Interviewer: The target is bacterial large ribosomal subunit protein bL21: MYAVVETGGKQYRVQEGDSLVVERLDAPADGEVALERVLLVADGETCKVGTPVVDGARVVARVEKHLRGPKVTVFTYKAKKNQHRKLGHRQELTRLRIEKIEG

The starting antibody Fv is: VH: QVQLVQSGAEVKKPGASVKVSCKASGYSNDLQLDHWVRQAPGQGLEWMGYIIEMVNFIKYAQNFQDRVTMTRDTSISTAYMELSRLRSDDTAVYYCARMIILTGRGELRTYWGQGTTVTVSS VL: DIVMSQSPSSLSASVGDRVTITCKSSQSLLNKTSGLNVLAWYQQKPGKSPKLLIYWASSRASGVPDRFSGSGSGTDFTLTISSLQPEDFATYYCQQEYDSFTFGQGTKLEIK

Structure prediction before any mutation:
Amino acid sequence: MYAVVETGGKQYRVQEGDSLVVERLDAPADGEVALERVLLVADGETCKVGTPVVDGARVVARVEKHLRGPKVTVFTYKAKKNQHRKLGHRQELTRLRIEKIEG
Amino acid sequence: QVQLVQSGAEVKKPGASVKVSCKASGYSNDLQLDHWVRQAPGQGLEWMGYIIEMVNFIKYAQNFQDRVTMTRDTSISTAYMELSRLRSDDTAVYYCARMIILTGRGELRTYWGQGTTVTVSS
Amino acid sequence: DIVMSQSPSSLSASVGDRVTITCKSSQSLLNKTSGLNVLAWYQQKPGKSPKLLIYWASSRASGVPDRFSGSGSGTDFTLTISSLQPEDFATYYCQQEYDSFTFGQGTKLEIK
Repeated sequence: MYAVVETGGKQYRVQEGDSLVVERLDAPADGEVALERVLLVADGETCKVGTPVVDGARVVARVEKHLRGPKVTVFTYKAKKNQHRKLGHRQELTRLRIEKIEG
Repeated sequence: QVQLVQSGAEVKKPGASVKVSCKASGYSNDLQLDHWVRQAPGQGLEWMGYIIEMVNFIKYAQNFQDRVTMTRDTSISTAYMELSRLRSDDTAVYYCARMIILTGRGELRTYWGQGTTVTVSS
Repeated sequence: DIVMSQSPSSLSASVGDRVTITCKSSQSLLNKTSGLNVLAWYQQKPGKSPKLLIYWASSRASGVPDRFSGSGSGTDFTLTISSLQPEDFATYYCQQEYDSFTFGQGTKLEIK
């Protein structure tokens, strides 16, 4: 059984037991979270397609941990002060374990 | 932006098969449904089925289920619709169409090929 | 498959008229989770591919003039052209996108 879920402005194809990394979710590590924007549910013989979402579908996942992505350099320029600033940024992420596809 | 270009017109005899191609340019990581639709002369639009590449799923309309085969070649971004055991009432313009559910915007977009005329005559 | 019925089959109107086309489905097109009715309206001119006008019953597609509007819910839907223009001569189709993506039989709009 597959689902396609939308979270953090991205779409992911998932199955039960999958591990995936998404934009940081507001949930504690080892906590349960529901992904409710489910765009598709397919079980090999049938497929429910959301336009935009599948009615009554949800994906239950467990937060494995929160992490940060690689450091990305952000450049800012202040021409009137003749100054250049270099800023580091790291994307906030959450690793999930997909436990159940309901729909 | 997505552009769909279809193969050229075909003339067939009853009992033969026809295979229409639809090449896509432009790419999206968003969920796509690739439809086939036909229109007989002077008639309305008739949905034939779709492919969802992301999950390798195909759905055929009930009226075509025993005669239509839809396939893809992802290496050349091309979809195919094959209709077998042609009859004169299969004379129509055949369209491909791509429906995209855009991430994060709550927006749906649909792009159409130019159509392929298939004529079935004895 | 869900059956779509349009009314009227054809109509004639003058430039500037308000035109209404109706579409009925054999079952509800309401997605209860999203609150959206999964119905589209297309315009087709002779020899051309269909053009999407309205999706989700009332959302206007990009580049479509604001004289086109969609309304309705459940099984009953309406396309309205508030002030008919000469370029609106075409055939109009409703399509359900809830399951099997079937079309209505079409409404031919002729300009007097």

Designer: Every structure here is a computed model, and every binding outcome is a prediction rather than a measurement.

Interviewer: Numbering each chain sequentially, the first round makes heavy Asp30Asn, Leu33Tyr, Met54Tyr and Met99Lys. In order, the originals graze target Gln11, contact Val49, meet Val4 and Arg13, and graze Thr51. Does this improve binding or spoil it?

Designer: It is predicted to spoil it. Heavy Tyr33 adds a hydrogen bond to target Gly50, but heavy Lys99 finds no stable partner and heavy Thr103 loses packing against target Glu6. No single culprit stands out.

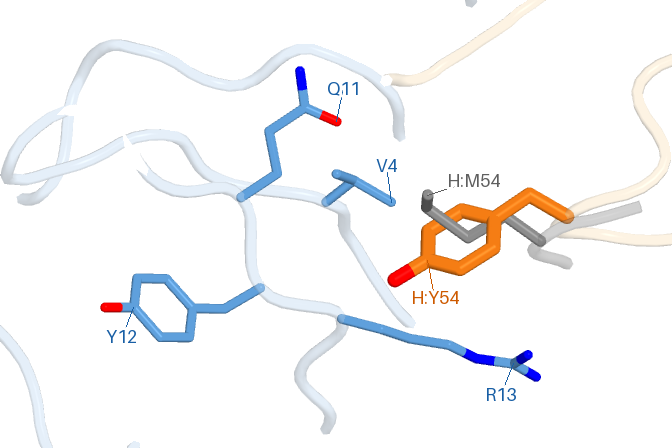
Heavy Met54Tyr beside target Val4 and Arg13, with the old side chain gray, the new one orange and target residues blue. Each close-up shows one of several predicted models, with close polar atoms joined by dashes; the text counts only contacts that most of the models share.

Interviewer: Take light Val38Leu and Tyr98Lys. The valine rests against target Thr51; the tyrosine has no lasting contact. Weaker or stronger?

Designer: Roughly equal in the prediction, so neither is kept. Light Leu38 only skims target Thr51 and Pro52, while light Phe101 gains contact with that threonine, perhaps compensating.

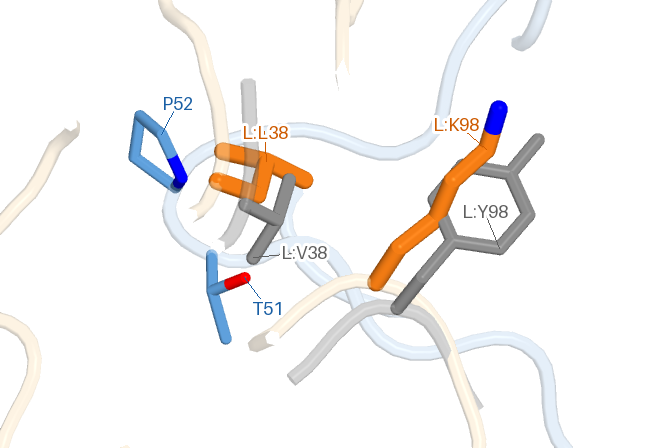
Light Val38Leu and Tyr98Lys, with target Thr51 and Pro52.

Interviewer: Next come heavy Phe57Met, Ile101Leu and Thr103Arg, with light Thr33Asn. The originals meet target Thr46 and Cys47; Gln11 and Thr51; Glu6 and Gly9 through Gln11; and the Asp55 loop. Does the hold change?

Designer: Yes, the modelled hold loosens. Light Asn33 bonds extensively to target backbone, but heavy Arg103 only brushes the threonine's former site and heavy Met57 loses target Thr46. Lost packing may outweigh the new bonds.

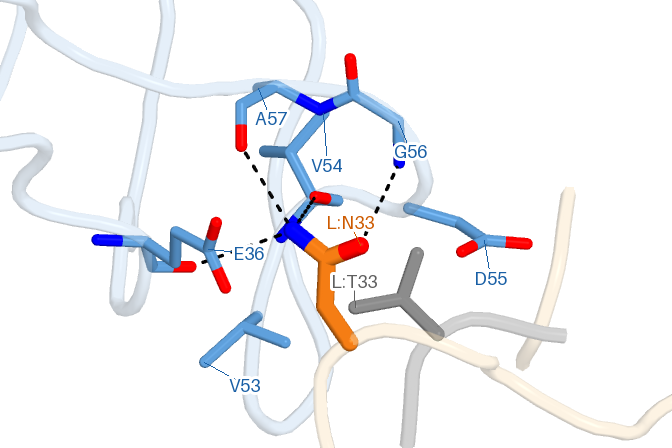
Light Thr33Asn near target Glu36 and Val53 through Ala57.

Interviewer: What about heavy Leu31Thr, Met54Ile, Val55Met and Thr103Tyr? Together the originals cover target Val4, Leu39, Leu40, Ala42 and the Gln11 region. Do these help or harm?

Designer: They harm predicted binding greatly, leaving no reliable arrangement to inspect. Disruption of that largely hydrophobic patch is one possibility.

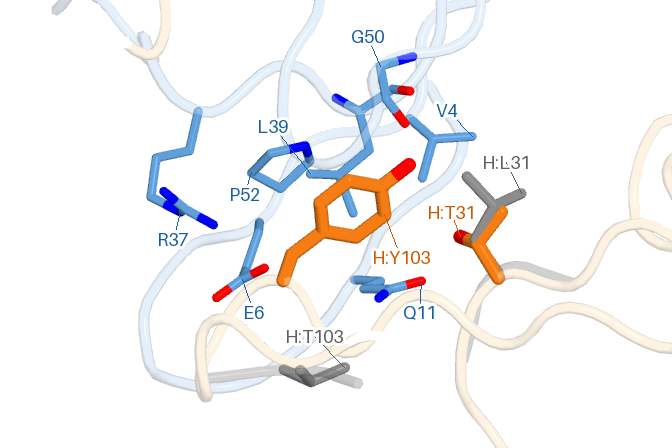
Heavy Thr103Tyr and Leu31Thr laid onto the earlier pose, near target Glu6, Gln11 and Leu39.

Interviewer: Consider heavy Leu31Tyr and light Thr33Ser. The leucine contacts target Gln11, Leu39 and Leu40; the threonine contacts target Val53, Asp55 and Gly56. Weaker or stronger?

Designer: Probably neither, by the predictions, so the start stays. Heavy Tyr31 bonds to the backbone of target Leu39 and Gly50, but bonds to target Gln11 and Arg13 disappear, suggesting an even trade. Light Ser33 preserves threonine's hydrogen bonds.

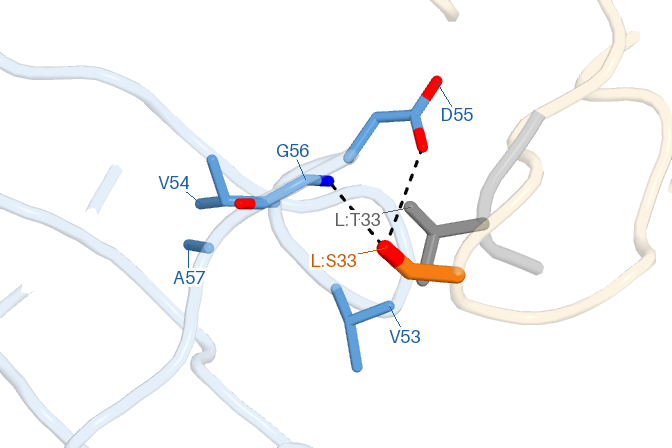
Light Thr33Ser beside target Asp55 and Gly56.

Interviewer: Now heavy Leu33Asn, Tyr50Phe and Phe57Tyr, plus light Lys32Gly. The heavy residues lie along target Thr46, Cys47 and Val49, and the lysine's backbone bonds to target Asp55. Any difference in hold?

Designer: A large predicted loss, with no dependable pose. Asparagine may suit hydrophobic target Val49 poorly, and glycine may loosen CDR-L1.

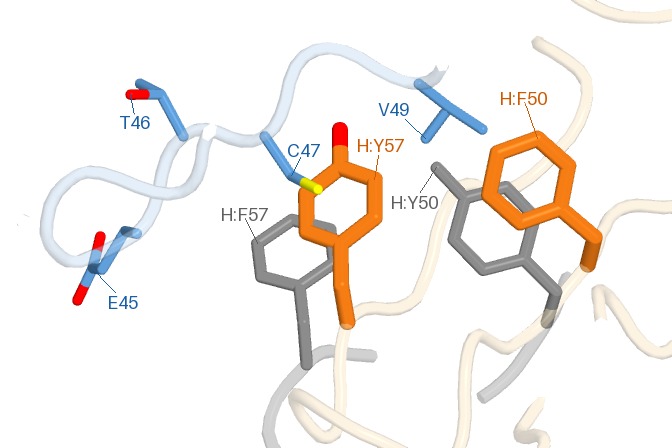
Heavy Phe57Tyr and Tyr50Phe near target Thr46, Cys47 and Val49.

Interviewer: Then heavy Val55Tyr, Phe57Tyr and Thr103Asn, with light Asn31Lys. The originals' target partners include Leu40, Cys47, Gln11 and the Val53 backbone, respectively. Is binding improved or spoiled?

Designer: Badly spoiled, the prediction says. The binder's placement is uncertain, so crowding in CDR-H2 and loss of the light asparagine's bond are only guesses.

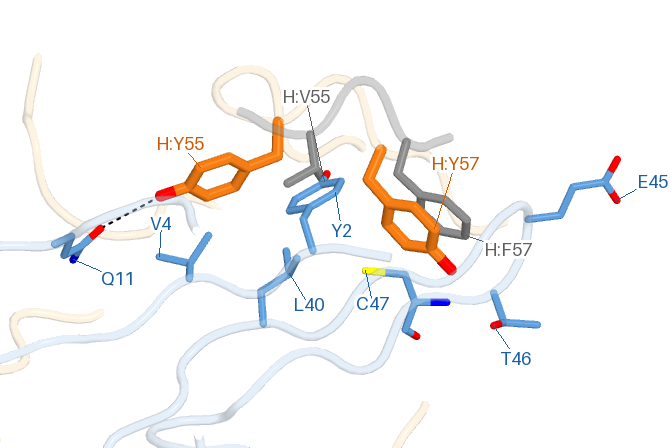
Heavy Val55Tyr and Phe57Tyr near target Tyr2, Leu40 and Cys47.

Interviewer: Suppose heavy Val55Met and Met99Tyr join light Trp56Val and Glu97Asn. The valine meets target Leu40 and Ala42, while the others surround target Thr51. Weaker or stronger?

Designer: Far weaker is the expectation, and no convincing complex emerges. Valine lacks tryptophan's broad ring and side-chain hydrogen-bond donor, which may matter at target Thr51 and Pro52.

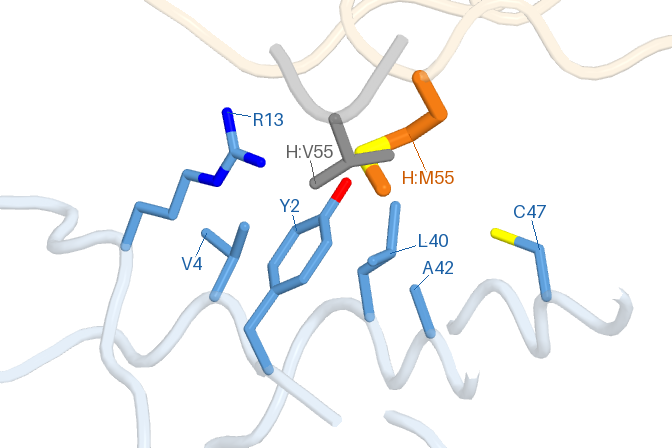
Heavy Val55Met beside target Leu40 and Ala42.

Interviewer: How about heavy Asn29Gly, Asp30Leu and Phe57Val, with light Ser34Thr? The first two originals graze target Gln11, the phenylalanine covers target Thr46 and Cys47, and the serine meets target Pro52. Does the grip change?

Designer: It slackens in the model. Heavy Leu30 settles against target Gln11 and light Thr34 adds target Val53, but heavy Val57 loses target Thr46. Removing the ring may cost more than those gains repay.

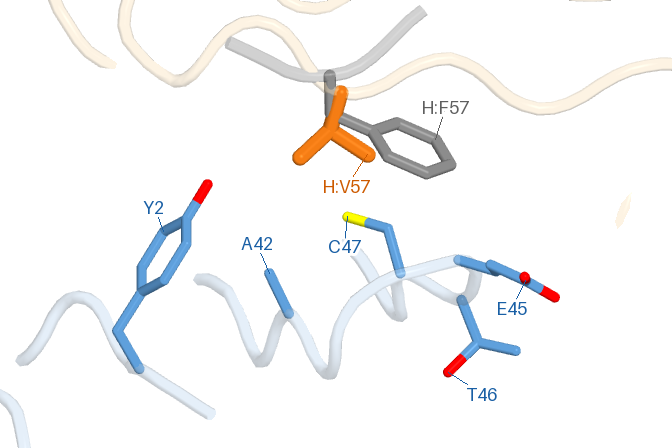
Heavy Phe57Val beside target Thr46 and Cys47.

Interviewer: Next are heavy Phe57Leu and light Asn31Gln, Thr33Leu and Val38Asp. The phenylalanine contacts target Cys47, the asparagine and threonine bond to the target's Asp55 loop, and the valine touches target Thr51. Help or harm?

Designer: Severe predicted harm, without a trustworthy pose. Leucine has no hydroxyl to offer that loop, and burying aspartate's charge could be costly.

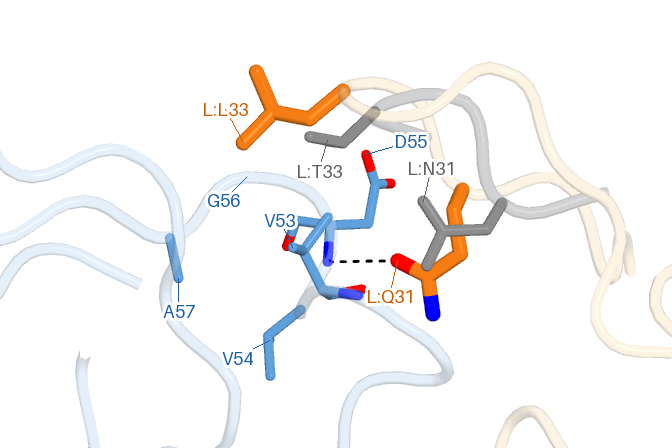
Light Thr33Leu and Asn31Gln near target Val53 through Ala57.

Interviewer: Heavy Leu108Ile and Thr110Val alter CDR-H3 residues without stable target contacts. Weaker or stronger?

Designer: Computed binding is about equal. Heavy Ile108 just grazes target Thr51, suggesting these positions are peripheral. The start remains the best design so far.

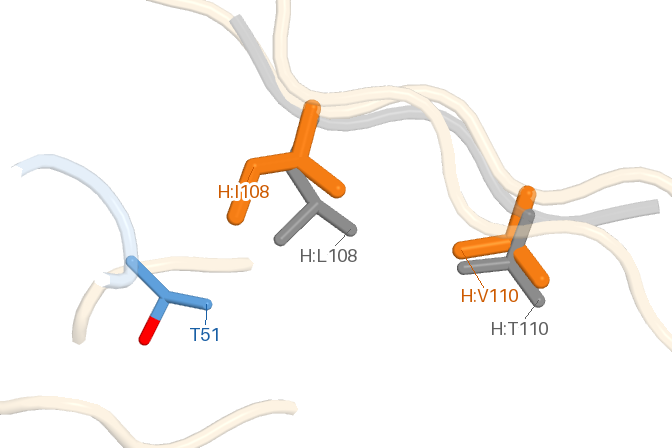
Heavy Leu108Ile and Thr110Val, with target Thr51.

Interviewer: Now heavy Leu31Tyr and Thr103Val accompany light Val38Leu and Glu97His. The heavy originals share target Gln11, also reaching Leu39 and Glu6 respectively; both light originals meet target Thr51. Does it hold differently?

Designer: Yes, it is predicted to hold better, and all four are kept. Heavy Tyr31 again bonds to target backbone, heavy Val103 lies against target Arg37 and Leu39, and light His97 joins light Leu38 against target Thr51. The tyrosine and leucine edits appeared in neutral rounds, so the valine, the histidine or the combination may be responsible.

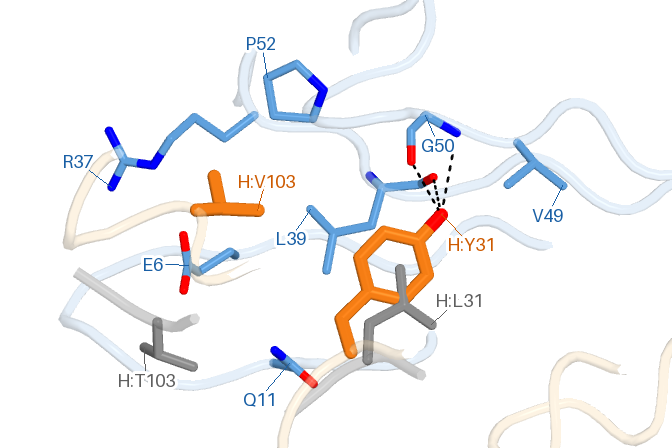
Heavy Thr103Val and Leu31Tyr near target Arg37, Leu39 and Gly50, with the old binder laid onto the new pose.

Interviewer: On that design come heavy Gly106Met and light Thr33Ser. The glycine has no regular partner; the threonine touches target Val53 and bonds to Asp55 and Gly56. Does this improve binding or spoil it?

Designer: It improves predicted binding, and both carry forward. Light Ser33 keeps the bonds, heavy Met106 brushes target Pro52, and light Trp56 gains packing against target Thr51. The loop may sit more snugly, though these contacts explain little.

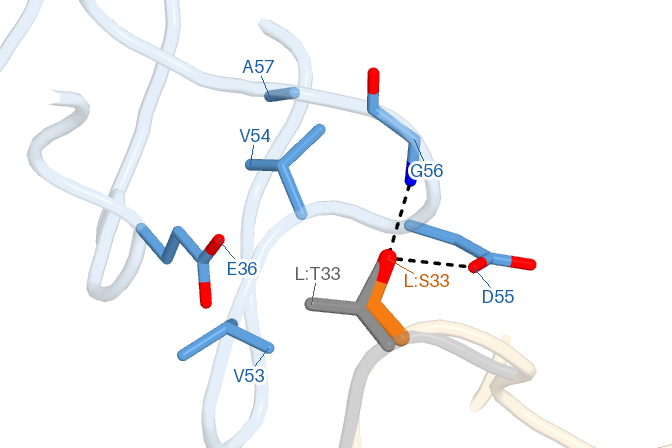
Light Thr33Ser near target Val53, Asp55 and Gly56.

Interviewer: Then heavy Gly104Ala with light Ser34Val, Tyr98Lys and Asp99Ser. The first three originals faintly touch target Glu6, Pro52 and Val53, and Asp55; the aspartate has no persistent contact. Weaker or stronger?

Designer: Stronger, most likely, in the prediction, making this the best design so far. Light Val34 nestles against target Pro52 and Val53, a plausible hydrophobic gain. Heavy Ala104 remains marginal and light Lys98 and Ser99 lack stable partners, but their effects cannot be separated.

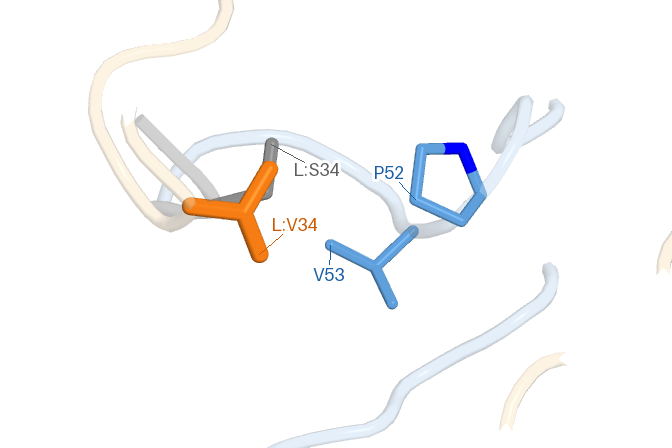
Light Ser34Val beside target Pro52 and Val53.

Interviewer: Consider heavy Tyr31Thr, Met54Ser and Ala104Lys, plus light Leu36Val. In order, the originals engage target Leu39, Leu40 and Gly50, touch Val4, skim Glu6 and Gly9, and contact Pro52. Any change in hold?

Designer: It loses hold in the model, so these are dropped. Heavy Thr31 lacks tyrosine's backbone bonds, heavy Ser54 leaves target Val4, and light Val36 scarcely reaches target Pro52. The shorter side chains probably cost more than heavy Lys104 gains at target Gly9.

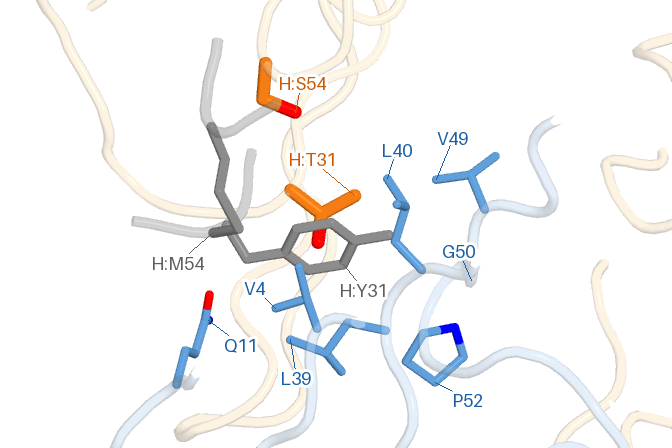
Heavy Tyr31Thr and Met54Ser near target Val4, Leu39 and Gly50.

Interviewer: Take heavy Tyr50Arg and Ile101Val, with light Leu38Val and Phe101Trp. The tyrosine grazes target Val49, the isoleucine contacts target Pro52, and the light pair flank target Thr51. Improved or spoiled?

Designer: Greatly spoiled, by prediction. Heavy Val101 retains its contact, but light Trp101 leaves target Thr51 and light His97 loses a hydrogen bond there. Tryptophan may be too bulky, and arginine may sit poorly beside target Val49.

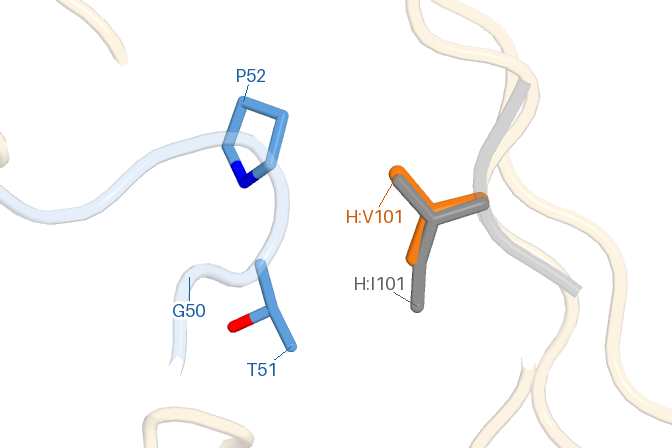
Heavy Ile101Val near target Thr51 and Pro52.

Interviewer: Which design is best overall?

Designer: The one from round fourteen, predicted to bind far better than the start. It carries heavy Leu31Tyr, Thr103Val, Gly104Ala and Gly106Met, and light Thr33Ser, Ser34Val, Val38Leu, Glu97His, Tyr98Lys and Asp99Ser.

Its sequence is: VH: QVQLVQSGAEVKKPGASVKVSCKASGYSNDYQLDHWVRQAPGQGLEWMGYIIEMVNFIKYAQNFQDRVTMTRDTSISTAYMELSRLRSDDTAVYYCARMIILVARMELRTYWGQGTTVTVSS VL: DIVMSQSPSSLSASVGDRVTITCKSSQSLLNKSVGLNLLAWYQQKPGKSPKLLIYWASSRASGVPDRFSGSGSGTDFTLTISSLQPEDFATYYCQQHKSSFTFGQGTKLEIK

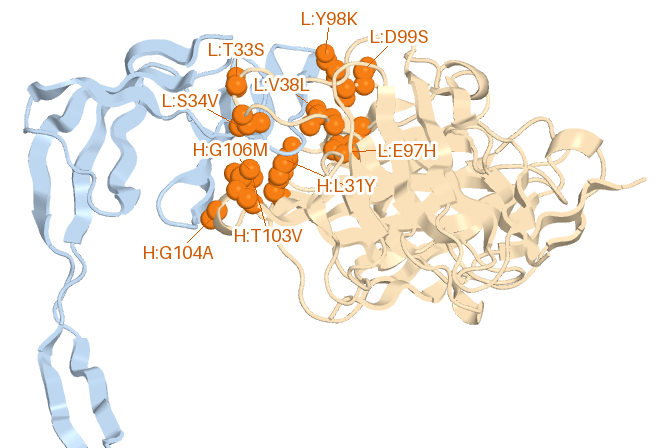
The final complex, with the target pale blue, the binder pale orange and side chains that differ from the start as orange spheres.

Interviewer: What does this target want from a binder?

Designer: The predictions favor hydrophobic coverage combined with hydrogen bonds to exposed backbone. Target Thr51 through Val53 suit rings at light Trp56, His97 and Phe101, with aliphatic light Val34, light Leu36 and heavy Ile101. The target's Asp55 loop suits small polar partners, light Asn31 and Ser33. Around target Leu39, the favored pair is far-reaching heavy Tyr31 and compact heavy Val103, while heavy Leu33, Ile52, Met54, Val55 and Phe57 cover the neighboring strands.

The predictions discourage shortening those nonpolar contacts, putting charge beside target Val49 or Thr51, and replacing heavy Phe57 or light Trp56. Because the edits always come in groups, each preference remains an inference.